Engineer: What surface of the target does this nanobody cover? The target is a ribosomal protein eL8/eL30/eS12/Gadd45 domain-containing protein from a Latescibacteria bacterium.

Target: MGKVEEYLGLAAKAGKVAAGRTAVEKALWRGRGYLVLLTRECGRDVQRRFRGLAERFGVPVAPVDGDLGRAIGMPGKVVAVLTDPNLARQVLLNIDKDRLERAIPLATPD

Starting nanobody: QVQLVESGGGLVQAGGSLRLSCAASGSISGLRSMGWYRQAPGKQRDFLAVIYSFGGSDYADSVKGRFTISRDNAKNTAYLQMNSLKVEDTAVYYCAAIAGLYSPRVYWGQGTQVTVSS

In silico complex, binder last:
């Protein structure tokens, strides 16, 4: 949560985020995308469309559980793409870390 | 369907070292992040380390400098080198992975016991 939001803010300030359906599609077609971000609030059709585009261009996808638009200074956006490979790797690592932490099974001692 | 098998756990004296392995198998296309977690009896699960398929990694503050995560992508195996072990490192250690570049899913191993005696 904290590190993901921090890196997203840094990426936005550096001009390395394309956000919204049209902007993300354009970035992917231009070969500028390194990580596609989808909120859980976006609808099934948006999920399907952007996962399909990401697959077409070989760009990994990660879910964002928090308010993506707020983190990047563009309220209301539910899809974004990071256009810098180093920031994309840091965001992805931390999203995966946070997701794994939430998905840990409840302990059942033997 | 991804299976994770941990190995390398056991009994070790304080100050000692262990190396844990986590071998991934099954539908491992798009295996990306792998991580290590632990849970002592009566405690919450703790993040230890995570490594991405191109080598980026992160560590919990409590284990920085003592634990090192690595991976062998040819073998689809992650490792946790644990040095300078303390009694409080006693726990069940779990491997976890995310696979699926475009529709990622989470997988967990069954865990391996590490016991550090004084």
């Amino acid at each position: 949560m904290g590190k993901v939001e921090e890196y997203l803010g840094l990426a936005a300030k550096a001009g390395k985020v394309a956000a919204g359906r049209t902007a993300v599609e354009k970035a992917l077609w231009r070969g500028r995308g390194y990580l596609v971000l989808l909120t859980r609030e976006c609808g099934r059709d948006v999920q399907r469309r952007f996962r399909g585009l990401a697959e077409r261009f070989g760009v990994p996808v990660a879910p964002v559980d928090g308010d993506l638009g707020r983190a990047i200074g563009m309220p209301g956006k539910v899809v974004a793409v990071l256009t810098d490979p180093n920031l994309a790797r840091q965001v992805l690592l931390n999203i995966d870390k946070d997701r794994l932490e939430r998905a840990i099974p409840l302990a059942t001692p033997d | 369907q991804v299976q994770l098998v941990e190995s390398g756990g056991g009994l070790v004296q304080a100050g000692g070292s262990l190396r844990l392995s986590c071998a991934a198998s099954g539908s491992i296309s798009g295996l990306r992040s792998m991580g290590w977690y632990r849970q002592a009896p009566g405690k919450q699960r703790d993040f230890l380390a995570v490594i991405y398929s191109f080598g980026g990694s992160d560590y919990a503050d409590s284990v920085k400098g003592r634990f090192t995560i690595s991976r062998d992508n040819a073998k689809n195996t992650a490792y946790l080198q644990m040095n300078s072990l303390k009694v409080e490192d006693t726990a069940v250690y779990y491997c976890a992975a995310i696979a699926g570049l475009y529709s990622p899913r989470v997988y967990w191993g069954q865990g391996t016991q590490v016991t550090v005696s004084s």

Analyst: It covers helices mixing leucines with charged residues, plus an adjoining strand and loops. Numbering is sequential along each chain, following no antibody scheme. All structures and outcomes are computed, with no experimental support.

Engineer: Is binding worse or better with the binder replacement Arg32Thr?

Analyst: Far worse, by prediction. In CDR1, Arg32 hydrogen-bonds to the target's Val61 backbone and forms a salt bridge with its Asp96. Short, neutral threonine probably cannot link them, though the variant has no reliable placement to inspect.

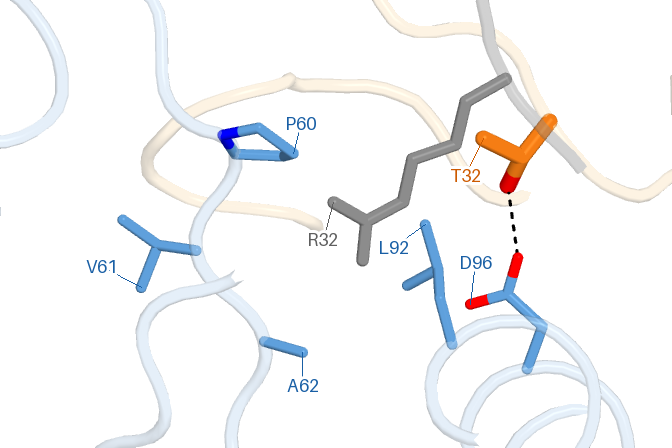
Arg32Thr, old side chain gray and new orange, with target Val61, Leu92 and Asp96 in blue. Only one of the repeated predictions is pictured each time, with dashes for its possible hydrogen bonds; the text goes by what most predictions agree on, which may be fewer bonds.

Engineer: Does Tyr52Met favour or disfavour binding?

Analyst: It favours predicted binding and enters the working design. This CDR2 position keeps its contacts with target Leu92 and Leu93 and adds Asp96. Flexible methionine may fit the helix better than a rigid ring.

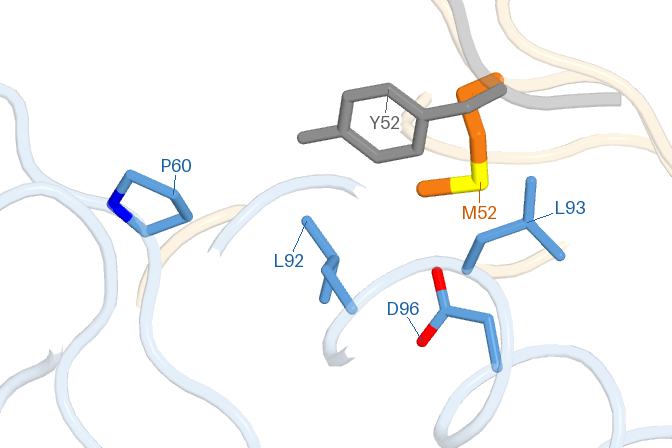
Tyr52Met with target Leu92, Leu93 and Asp96.

Engineer: Is the Leu101Arg variant a poorer binder than the working design?

Analyst: No, it is predicted to be better, and is kept. This CDR3 residue retains its backbone hydrogen bond with target Val61, while gaining one to the Gly58 backbone and resting against Pro60. Arginine's reach and polar tip probably suit that loop. Binder Tyr102 gives up its Pro60 contact.

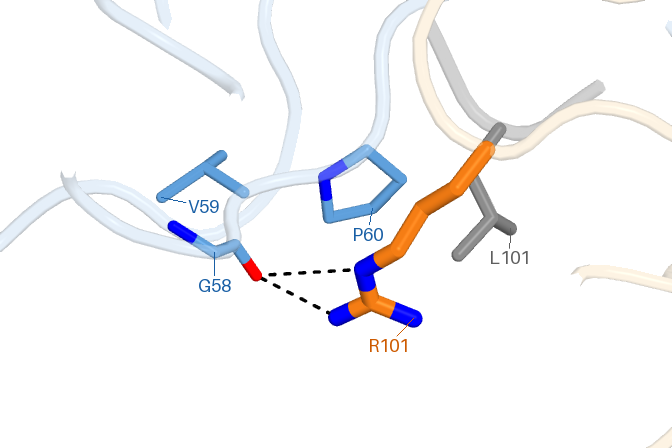
Leu101Arg with target Gly58, Val59 and Pro60.

Engineer: Is binding worse or better with Val106Thr?

Analyst: Neither; the prediction is about the same, so valine stays. In CDR3, packing against target Arg99 becomes a hydrogen bond, apparently an even trade between similarly sized side chains.

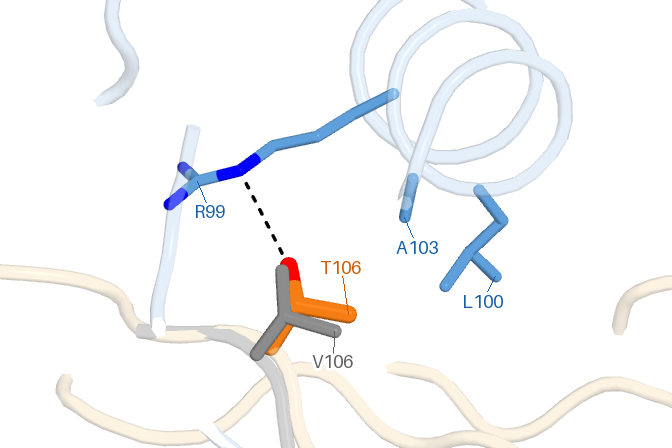
Val106Thr with target Arg99, Leu100 and Ala103.

Engineer: Does Gly56Val/Ile98Val/Arg101Gly/Tyr102Lys favour binding?

Analyst: It disfavours modelled binding, and the nanobody shifts. Binder Val56 gains target Arg89 and Leu93, and Val98 keeps isoleucine's partners. But Gly101 loses its hold, and Lys102 abandons tyrosine's patch, which includes target Ala54, Glu55 and Val59. Those CDR3 losses may outweigh the gains.

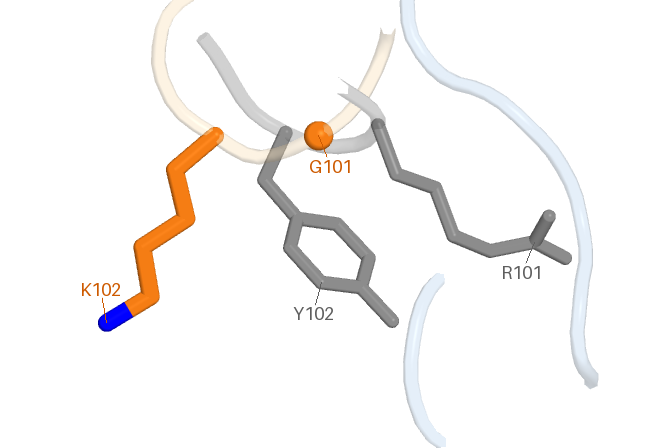
Tyr102Lys and Arg101Gly, with the old binder laid onto the new pose.

Engineer: Is Arg32Leu/Tyr59Gly/Tyr102Asp/Arg105Ser a poorer binder?

Analyst: Yes, far poorer in prediction, with no dependable binding orientation. Leucine cannot form the salt bridge to target Asp96, and binder Asp102 would put negative charge near target Glu55. Binder Tyr59 previously grazes target Lys97, and Arg105 meets target Pro109. No single cause is isolated.

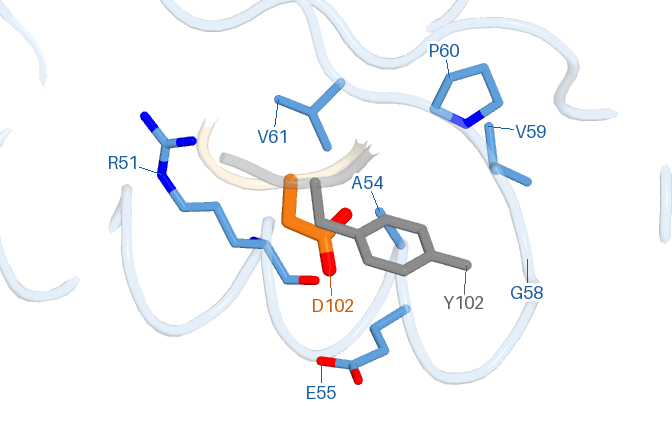
Tyr102Asp laid onto the earlier pose, with target Arg51, Ala54 and Glu55.

Engineer: Is binding worse or better with Phe54Val/Gly56Arg/Ile98Phe/Arg101Ile?

Analyst: Far worse, as computed, and the pose moves. Binder Arg56 gains hydrogen bonds to target Asn86 and Gln90. However, Val54 hardly reaches target Arg89, Phe98 loses target Leu100, and Ile101 loses the bonds to target Gly58 and Val61. The new bonds apparently cannot compensate.

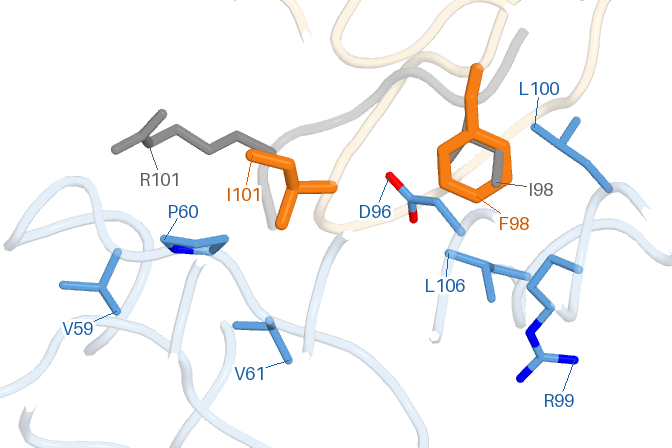
Ile98Phe and Arg101Ile with target Pro60, Val61, Asp96 and Leu100.

Engineer: Comment on whether Arg32Gln/Gly56Asp/Asp58Glu/Ser103Arg favours binding.

Analyst: It strongly disfavours predicted binding. Binder Glu58 preserves the salt bridge to target Lys97, Asp56 only skims the surface, and Arg103 meets target Arg51. Binder Gln32 loses the links to target Val61 and Asp96, making it the likeliest culprit.

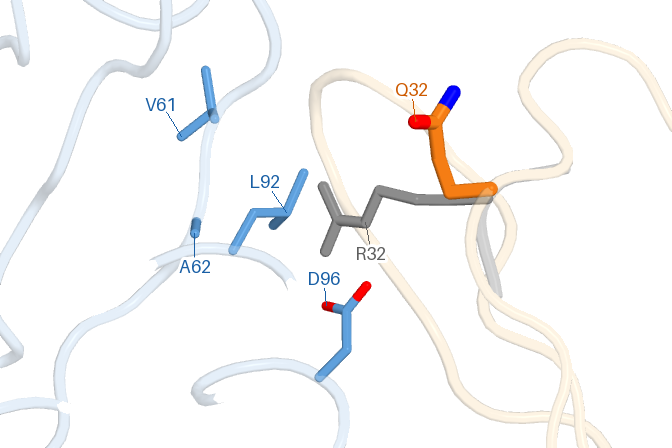
Arg32Gln with target Val61, Leu92 and Asp96.

Engineer: Does Ser103Arg alone make a poorer binder?

Analyst: No, an equivalent one by prediction, so serine stays. Light contact from CDR3 to target Arg51 becomes packing, perhaps offset by repulsion between the positive charges. This replacement alone does not explain the previous round.

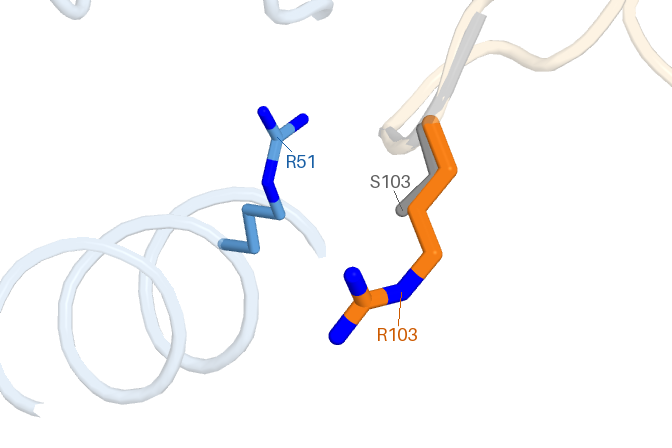
Ser103Arg with target Arg51.

Engineer: Is binding worse or better with Ile28Val/Ser33Thr/Ser53Asp/Ser103Arg?

Analyst: Better, as modelled, and all four join the working design. Binder positions 28 and 53 have no lasting target contact before or after, Thr33 keeps serine's hydrogen bond to target Asp96, and Arg103 again meets target Arg51. Framework Tyr37 gains a hydrogen bond to target Glu101 and, with Arg45, packs against target Ile104, while binder Phe47 and Val50 lose contacts. These changes don't reveal which replacement helps.

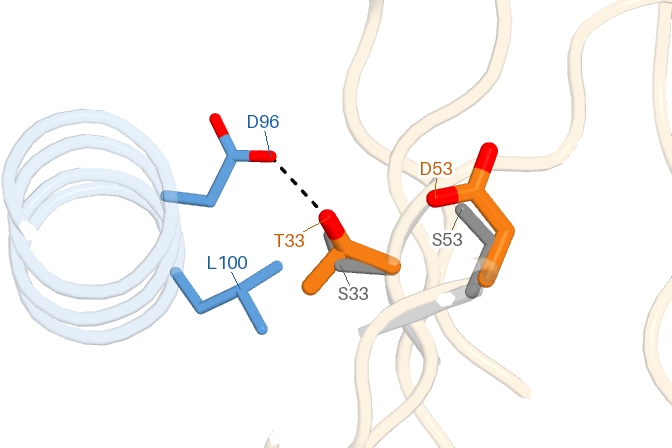
Ser33Thr and Ser53Asp with target Asp96 and Leu100.

Engineer: Does Arg32Tyr favour or disfavour binding?

Analyst: It heavily disfavours computed binding. Tyrosine still lies against target Leu92 but loses the Val61 hydrogen bond and Asp96 salt bridge, and bonds elsewhere disappear too. As with threonine, a neutral side chain seems unable to stand in for arginine.

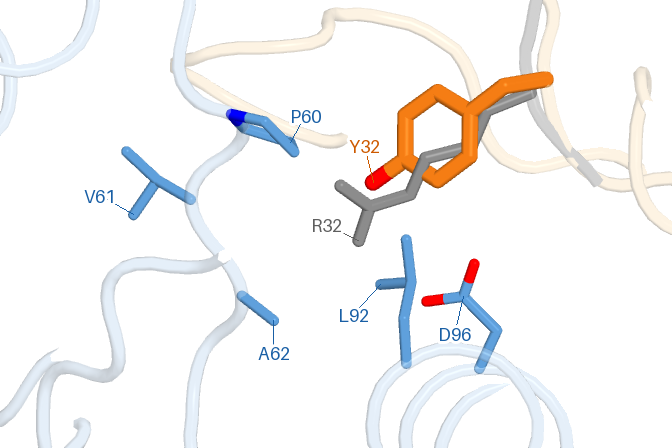
Arg32Tyr with target Val61, Leu92 and Asp96.

Engineer: Is Ser57Pro/Ala96Ser/Ile98Ala/Arg103Gly a poorer binder?

Analyst: Yes, it is expected to be far poorer. Binder Ser96 and Ala98 no longer pack against target Leu100, Gly103 leaves target Arg51, and Pro57 loses a faint touch on target Leu93. The hydrogen bonds to target Val61 also vanish. Reduced nonpolar cover over Leu100 may loosen the wider interface.

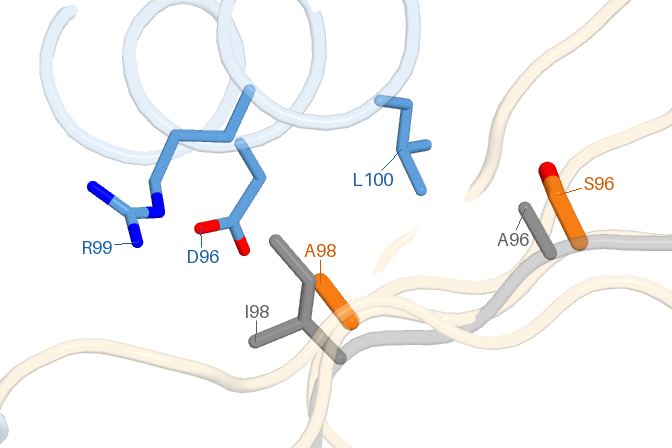
Ile98Ala and Ala96Ser with target Asp96, Arg99 and Leu100.

Engineer: Is binding worse or better with Ala96Pro?

Analyst: Neither; predicted binding is essentially unchanged, so alanine stays. Proline, also nonpolar, keeps the contact with target Leu100. Binder Val106 loses its own Leu100 contact and Trp108 its bond to target Ala103, apparently at little net cost.

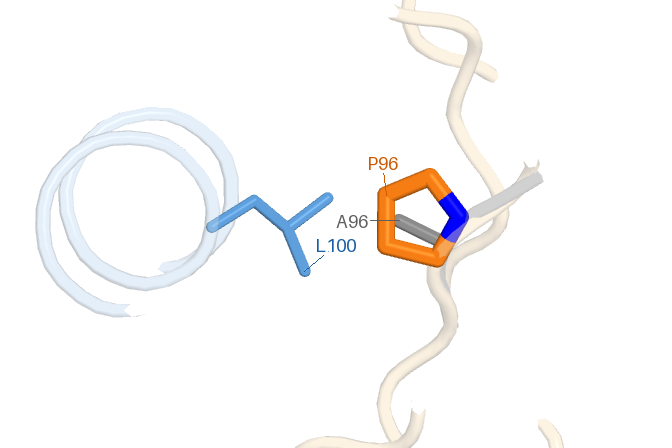
Ala96Pro with target Leu100.

Engineer: Does Arg32Asn/Ile98Arg/Arg101His/Tyr102His favour binding?

Analyst: It sharply disfavours predicted binding, leaving no trustworthy pose. Asparagine lacks the charge to pair with target Asp96, binder Arg98 would bring positive charge beside target Arg99, and the histidines alter the grip around target Gly58 and Val61. Any of these could contribute.

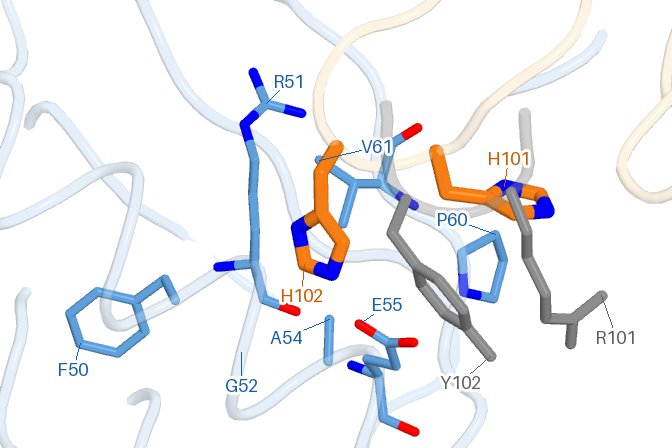
Tyr102His and Arg101His laid onto the earlier pose, with target Arg51, Glu55 and Pro60.

Engineer: Is the Arg101Lys variant a poorer binder?

Analyst: No, it is modelled as equivalent, and arginine stays. Lysine reproduces the bonds to target Gly58 and Val61 and the Pro60 packing, suggesting that either long, positive hydrogen-bond donor serves.

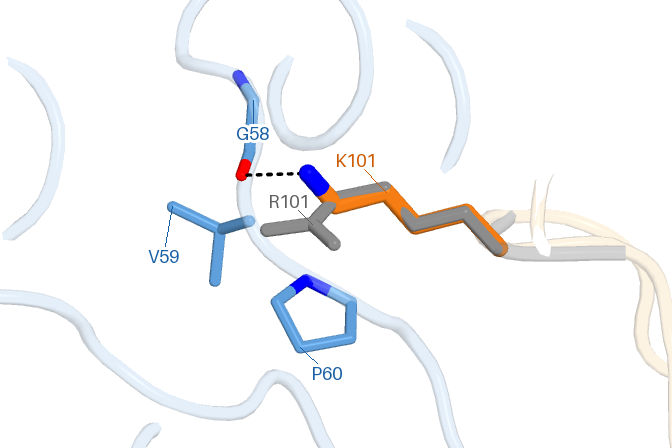
Arg101Lys with target Gly58, Val59 and Pro60.

Engineer: Is binding worse or better with Arg32Tyr/Asp58Gln/Tyr102Leu/Arg103Gly?

Analyst: Far worse, in prediction. The salt bridges to target Asp96 and Lys97 disappear. Binder Leu102 keeps the backbone bond to target Arg51 but loses tyrosine's broad packing, and Gly103 disengages. Arg32Tyr is very damaging alone, so the others' share is unclear.

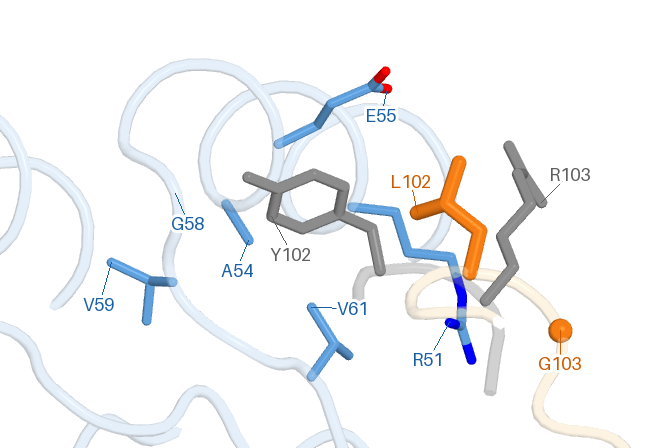
Tyr102Leu and Arg103Gly with target Arg51, Ala54, Glu55 and Val59.

Engineer: Which design is best overall?

Analyst: The one carrying Ile28Val/Ser33Thr/Tyr52Met/Ser53Asp/Leu101Arg/Ser103Arg, with a confidently modelled interface and predicted binding far better than the start.

Its sequence: QVQLVESGGGLVQAGGSLRLSCAASGSVSGLRTMGWYRQAPGKQRDFLAVIMDFGGSDYADSVKGRFTISRDNAKNTAYLQMNSLKVEDTAVYYCAAIAGRYRPRVYWGQGTQVTVSS

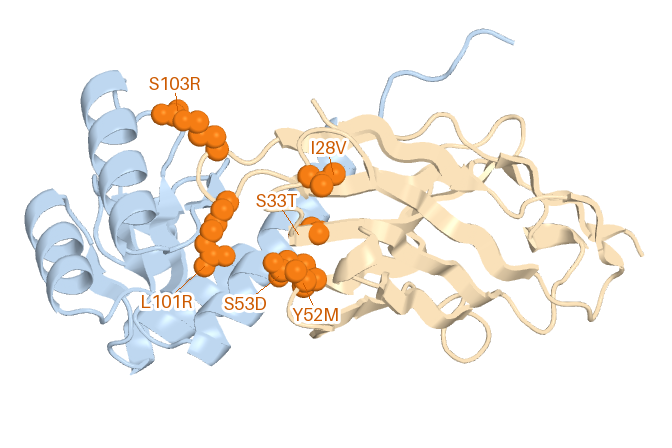
The final complex, target pale blue and binder pale orange, with changed side chains as orange spheres.

Engineer: What does this target want from a binder?

Analyst: The predictions favour Arg32 above all, linking the target's Val61 backbone to its Asp96. They favour methionine at binder position 52 against target Leu92 and Leu93, and arginine or lysine at 101 reaching target Gly58.

Combined replacements suggest, less firmly, keeping binder Tyr102 for broad aromatic packing, Ile98 and a nonpolar residue at 96 over target Leu100, and an acid at 58 facing target Lys97. Framework Tyr37, Arg45 and Trp108 cover target Ile104, though no round varies them.

Avoid neutral replacements at binder position 32, and combinations that strip CDR3 of its packing or backbone bonds. In these predictions, new CDR2 contacts do not make up for such losses.